An aromatic tyrosine, set in a helix beside an aspartate-bearing loop, is the most distinctive residue of this site on the ribosome hibernation promoting factor from Neisseriaceae. All structures and binding outcomes here are computed predictions, and none is measured in an assay.

Target sequence: MNPKITGLNFDVTEAIKNYVSEKLERINRHAANVISVTITLSVEKVNQKAEADLHLAGKDLHVEAVEQDMYAAIDVLMDKLDRAVLKHKEKSNDTRAPRPADVVGTEQE

Starting minibinder, 72 residues: SPRERLAARLRRAIRRALREADSPDPYATYHPAARVVQAELLAAGGDQDDFILLTTVFLQEFDRYMERRRRQ

In silico complex, binder last:
Amino acid sequence: MNPKITGLNFDVTEAIKNYVSEKLERINRHAANVISVTITLSVEKVNQKAEADLHLAGKDLHVEAVEQDMYAAIDVLMDKLDRAVLKHKEKSNDTRAPRPADVVGTEQE
Amino acid sequence: SPRERLAARLRRAIRRALREADSPDPYATYHPAARVVQAELLAAGGDQDDFILLTTVFLQEFDRYMERRRRQ
């Protein structure tokens, strides 16, 4: 998986790129057919925000986390992303009638 | 320039904070060190551009700190 990692108005360090890539490899072992991942990092005073846009076969997912430091924001983001990917995988394997389509837009945390 | 002087002050404060918070788990070092420097900048009346600068130089200094730890 080759994620795109962007910092709003600042350059992302090599350490951040490596940290994100390592976390995403763990998610890739759980997820089927991840097409692409875009990670956006931003700062508002002490609030550090991490956002992910994940493109899976048949679905786009968005998750975000706000914490007091960038590595914490990334950690929480990756936990949310892993949970969202697993929830999507369960729906794809669902042996029951699917829920109404209007529920699909509430998958992000 | 004033921005270069702020960056230099921030780098010194960050290096001090990382040294003081140093722990066996390097990621357990990040959060306490970041909070110290963020609190100092907030108390000094730092604006949004100052916090963006802080985050930029903190990540750079943390990368250097992590590299030094790997060599030890």

That tyrosine is the target's Y71. The binder meets the site with its second and third helices, and each variant is made from the running best and compared with it.

## Q38E and F62N

In the binder's second helix, Q38 rests on target V46 and hydrogen-bonds to the Q68 backbone; in the third, F62 lies against target Y71. Could Q38E with F62N cost the binder some predicted grip?

Prediction: Yes, the modelled grip loosens, and no reliable pose emerges. Glutamate cannot donate a hydrogen bond as glutamine can, and asparagine offers Y71 no ring. Either could be responsible.

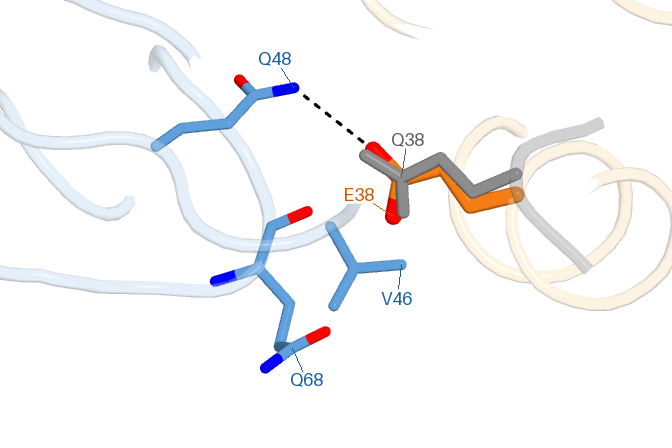
Q38E near target V46, Q48 and Q68, with the old side chain gray, the new one orange and target residues blue. Dashes in these pictures mark polar contacts in a single prediction; the discussion ignores those that don't recur across predictions.

## F62V

Does F62V, replacing only that ring beside target Y71, cost us any predicted binding?

Prediction: Yes, computed binding falls, and the binder's placement becomes uncertain. Valine is still hydrophobic, so this position probably needs the reach or flat face of phenylalanine too.

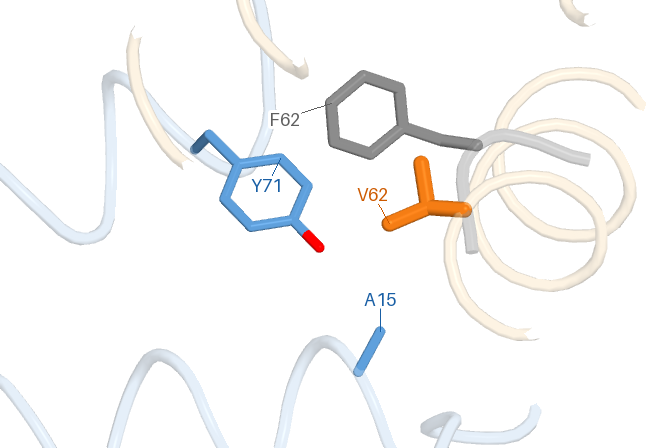
F62V near target A15 and Y71.

## F51L

Binder F51, in the third helix, lies against the target's loop residues K45 and V46. Might F51L be expected to bind more poorly?

Prediction: Yes, poorer binding is expected, with no dependable pose. A broad ring may cover valine and the hydrocarbon stem of lysine better than leucine can.

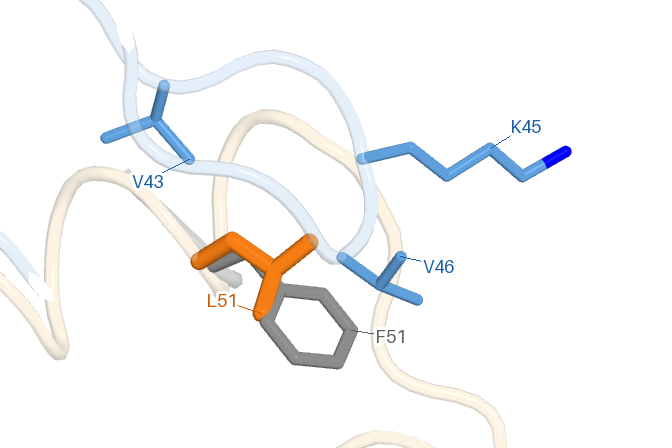
F51L near target V43, K45 and V46.

## F51L and I52V

Next to F51 and its contacts with target K45 and V46, binder I52 touches target N9. Is F51L with I52V predicted to strengthen or weaken binding?

Prediction: It is predicted to weaken it, leaving the pose unresolved. Both side chains shrink, but F51L already fares worse alone, so this says little about valine.

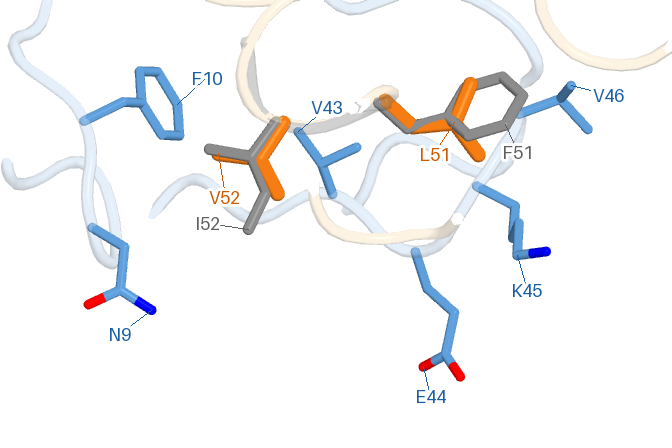
F51L and I52V laid onto the earlier design's pose, near target N9, V43, K45 and V46.

## Y30R and D47W

Binder Y30, in the second helix, sits against target D69 and Y71, while D47, in a binder loop, only grazes target K45. Is Y30R with D47W a weaker or stronger predicted partner?

Prediction: Much weaker, it appears, and no trustworthy pose is found. Arginine might pair with D69 but gives up aromatic packing, while tryptophan swaps a negative charge near K45 for bulk. Their effects cannot be separated.

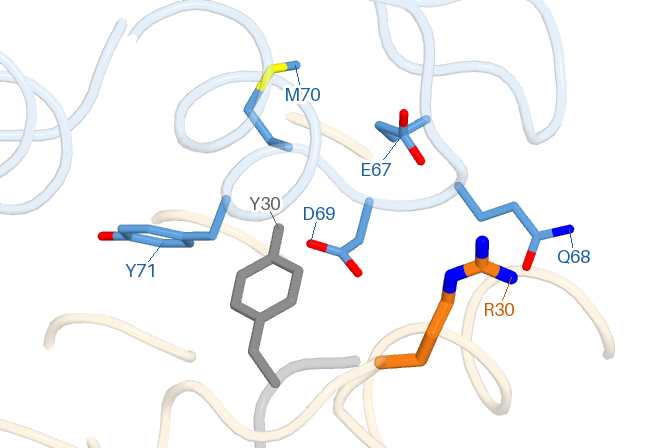
Y30R laid onto the earlier design's pose, near target Q68, D69 and Y71.

## F51D

Could F51D, putting an acid where the binder's ring covers target K45 and V46, cost some predicted grip?

Prediction: Yes, the modelled grip loosens, with no settled pose. Any attraction to the lysine apparently fails to replace the lost nonpolar surface.

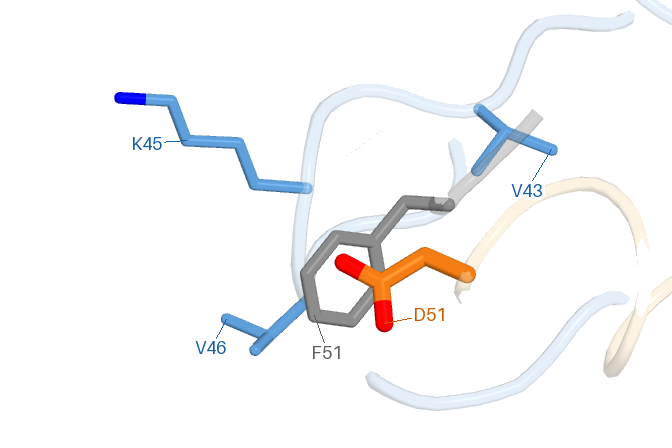
F51D near target V43, K45 and V46.

## I52M

Does I52M, changing the binder residue that touches target N9, cost us any predicted binding?

Prediction: Yes, computed binding drops, and the arrangement is uncertain. Methionine is longer and more flexible, so a compact, branched side chain may fit better here.

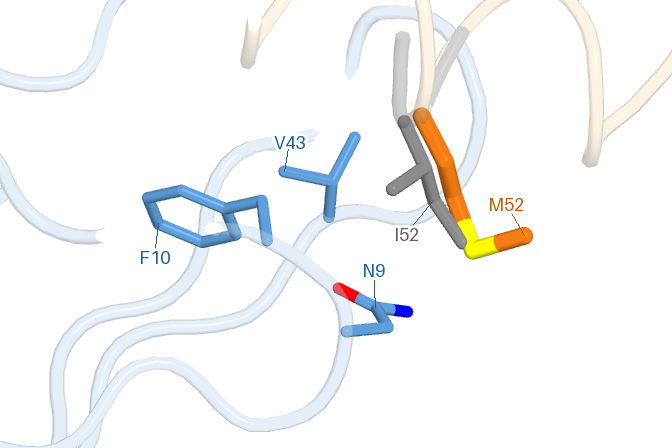
I52M near target N9, F10 and V43.

## I52T and L59F

Binder I52 meets target N9, and L59, further along the third helix, nestles against target F10 and I16. Might I52T with L59F be expected to bind more poorly?

Prediction: Yes, poorer binding is expected, without a convincing pose. Threonine keeps the branch but adds polarity, while phenylalanine may crowd the hydrophobic patch. Either could explain the loss.

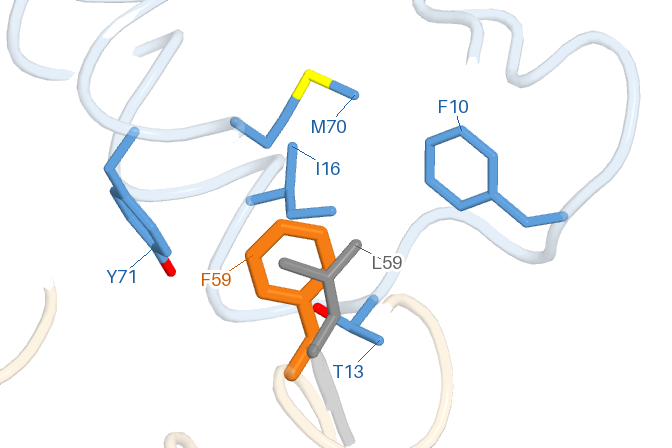
L59F near target F10, T13, I16, M70 and Y71.

## Y30F and L42Q

Binder Y30 lies on target D69 and Y71; L42, in the same helix, has no lasting target contact. Is Y30F with L42Q predicted to strengthen or weaken binding?

Prediction: It is predicted to strengthen it, and both mutations enter the running best. F30 keeps the same partners, suggesting that the hydroxyl is dispensable, and Q42 brushes target V46. Binder L59 gains contact with Y71, while binder D63 leaves target A15. Neither mutation can be credited alone.

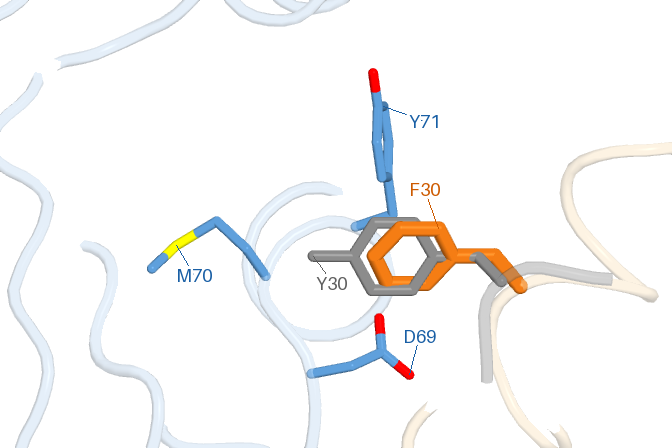
Y30F near target D69, M70 and Y71.

## Q48N and T55N

In the binder's third helix, Q48 hydrogen-bonds to the backbone of target V43 and K45 and touches E44, while T55 rests on target F10 and V43. Is Q48N with T55N a weaker or stronger predicted partner?

Prediction: Much weaker, it appears, with no reliable placement. Asparagine keeps the amide of Q48 but is a carbon shorter, and may not reach the backbone. This pair alone cannot show which mutation is responsible.

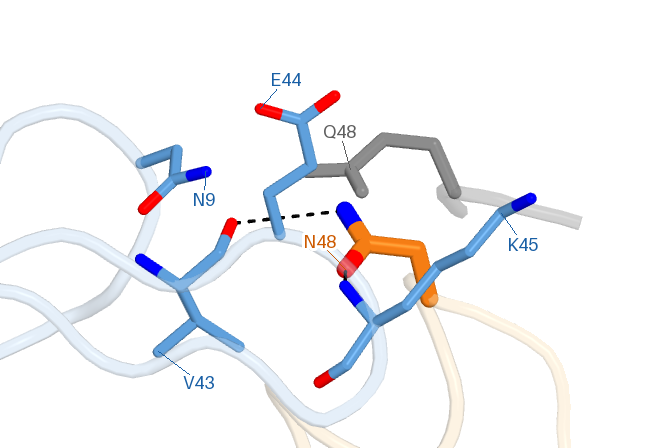
Q48N near target N9, V43, E44 and K45.

## L6F, R9A, T55N and M66K

Binder T55 touches target F10 and V43, whereas L6 and R9 in the binder's first helix and M66 in its third make no regular contact. Could L6F, R9A, T55N and M66K together cost some predicted grip?

Prediction: No, the modelled grip tightens, and all four join the running best. N55 keeps V43 but loses F10, K66 skims target A15 and Y71, and F6 and A9 stay off the target. These contacts do not explain the gain. Since T55N is tolerated here, Q48N becomes the likelier cause of the previous loss.

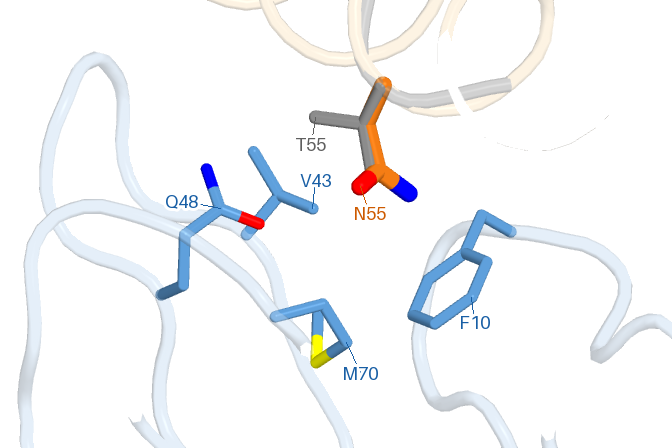
T55N near target F10, V43, Q48 and M70.

## Y27S and Q38N

Binder Y27, in the second helix, packs against target Y19 and Y71, and Q38 spans target V46 and the Q68 backbone. Does Y27S with Q38N cost us any predicted binding?

Prediction: Yes, computed binding falls sharply, and the pose is undetermined. Serine cannot cover the tyrosines, and the shorter amide may miss the backbone; both could contribute.

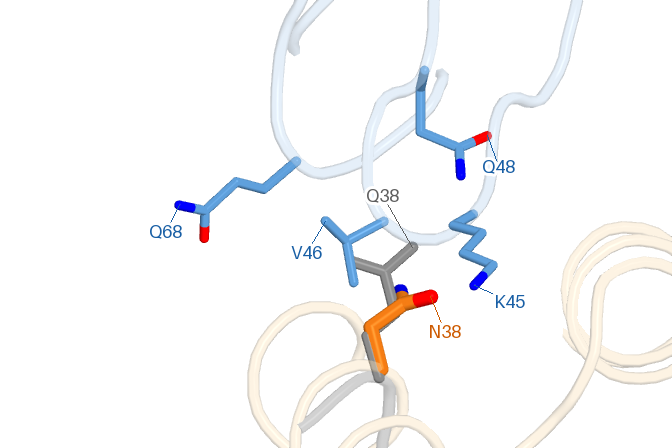
Q38N laid onto the earlier design's pose, near target V46, Q48 and Q68.

## Q38S and F51Y

Binder Q38 and F51 both touch target V46, with Q38 also bonding to the Q68 backbone and F51 covering K45. Might Q38S with F51Y be expected to bind more poorly?

Prediction: Yes, far poorer binding is expected. Y51 retains K45 and V46, but S38 merely brushes Q68, without the hydrogen bond or the V46 contact. That suggests serine is too short in this setting, though the added hydroxyl on Y51 may also matter.

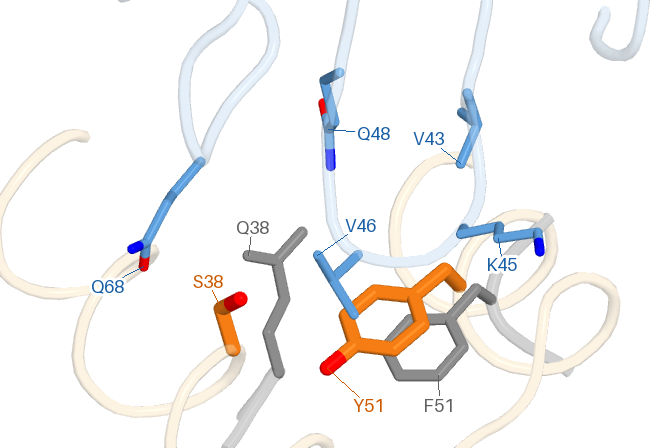
F51Y and Q38S near target K45, V46 and Q68.

## F58L

Binder F58, in the third helix, has no persistent contact with the target. Is F58L predicted to strengthen or weaken binding?

Prediction: It is predicted to strengthen it, and L58 becomes part of the running best. Leucine also stays off the target, so contacts offer no explanation. It may help the binder's own helices settle together.

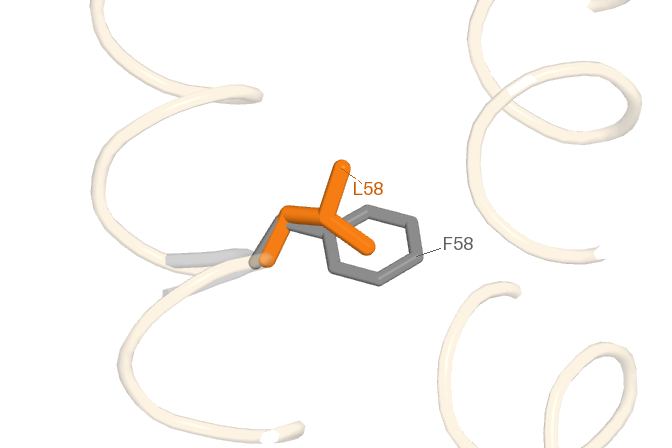
F58L, with no target residue close enough to be drawn.

## F51L with L58 present

In the updated running best, binder F51 still covers target K45 and V46. Is F51L now a weaker or stronger predicted partner?

Prediction: Much weaker, it appears, and no dependable pose forms. The same mutation loses in two backgrounds, supporting the inference that this loop favors a ring.

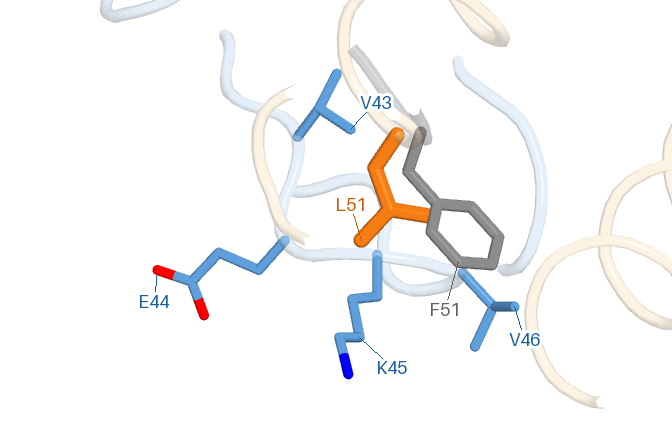
F51L laid onto the earlier design's pose, near target V43, K45 and V46.

## Y27Q, A34M, F51M and I52Y

Binder Y27 touches target Y19 and Y71, A34 in the second helix touches D69, F51 covers K45 and V46, and I52 meets N9 and V43. Could Y27Q, A34M, F51M and I52Y cost some predicted grip?

Prediction: Yes, the modelled grip loosens greatly, and the placement is unclear. Two rings disappear while two smaller side chains grow, so lost packing and crowding are both plausible.

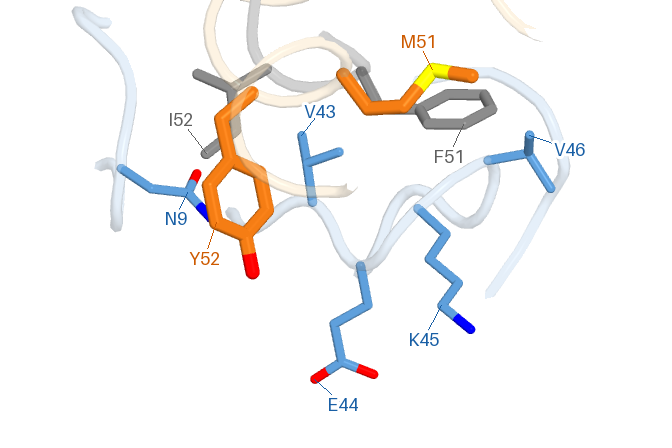
I52Y and F51M near target N9, V43, K45 and V46.

## Y27L, I52V, N55W and K66Y

Binder Y27 lies on target Y19 and Y71, I52 on N9 and V43, and N55 on V43, while K66 grazes A15 and Y71. Do Y27L, I52V, N55W and K66Y cost us any predicted binding?

Prediction: Yes, computed binding declines. L27 and V52 keep their partners, W55 spreads across target V43, Q48, D69 and M70, and Y66 makes no lasting contact.

Elsewhere, binder Q38 gains a hydrogen bond to target Q48 but leaves V46. Binder D63 regains target A15, while A34 loses D69 and L59 loses T13. The bulky tryptophan may shift the helices, though no mutation is isolated.

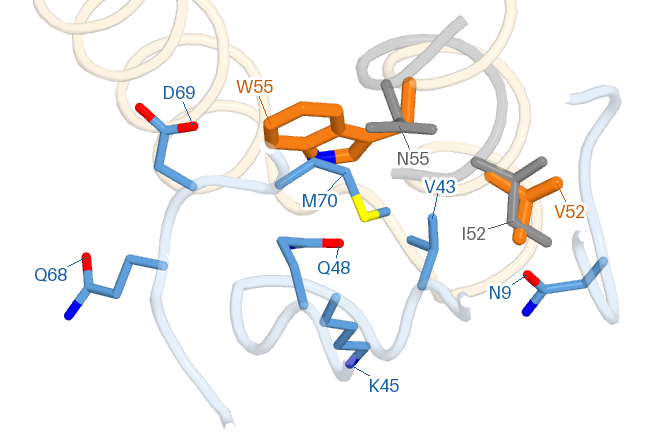
N55W and I52V near target N9, V43, Q48, D69 and M70.

## A28E, F30Y, Q38S and F51Y

In the binder's second helix, A28 makes no regular contact, F30 rests on target D69 and Y71, and Q38 engages V46 and the Q68 backbone. Binder F51 covers K45 and V46. Might A28E, F30Y, Q38S and F51Y together be expected to bind more poorly?

Prediction: No; predicted binding is similar, and the running best stays unchanged. Y30 and Y51 keep their partners, E28 stays off the target, and S38 only skims V46. The Q38S and F51Y pair fares far worse earlier, so its cost seems to depend on the surrounding sequence. The contacts do not show why.

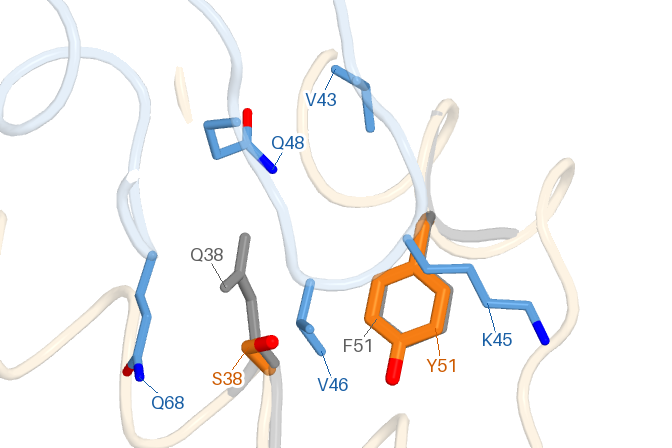
F51Y and Q38S near target K45, V46 and Q68.

## What this target wants from a binder

The overall best carries L6F, R9A, Y30F, L42Q, T55N, F58L and M66K. It is predicted to bind far better than the start, with a confidently modelled interface.

Final sequence: SPRERFAAALRRAIRRALREADSPDPYATFHPAARVVQAELQAAGGDQDDFILLNTVLLQEFDRYKERRRRQ

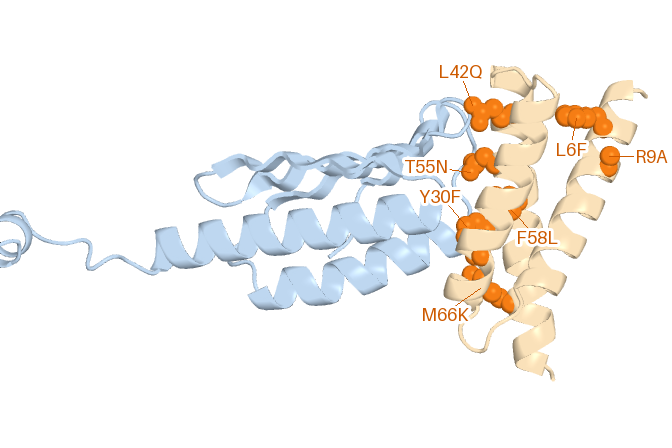
The whole final complex, with the target pale blue, the binder pale orange and side chains that differ from the start as orange spheres.

The predictions favor aromatic binder residues around target Y71: Y27, which also reaches Y19, F30 and F62. The single mutation F62V gives the most direct evidence. Binder H31 hydrogen-bonds to target D69 and touches Y71 and A72, and small A34 sits against D69, though neither is tested alone.

At the target's K45 and V46 loop, the predictions favor a ring at binder position 51, with phenylalanine the safest choice. Binder Q48 and Q38 supply amides long enough to reach the target backbone, although Q38 can be replaced in one combination. Binder Q42 adds contact with V46.

Between these regions, the favored design has branched, hydrophobic I52 against target N9 and V43, modest N55 against V43, and L59 against F10, T13, I16 and Y71. Away from the target, leucine is favored over phenylalanine at binder position 58.

The predictions argue against leucine or aspartate at binder position 51, methionine at 52 and valine at 62. More tentatively, since these mutations come in groups, they discourage shortening Q48, removing the ring at 27 or 30, and adding bulk at 34, 52, 55 or 59.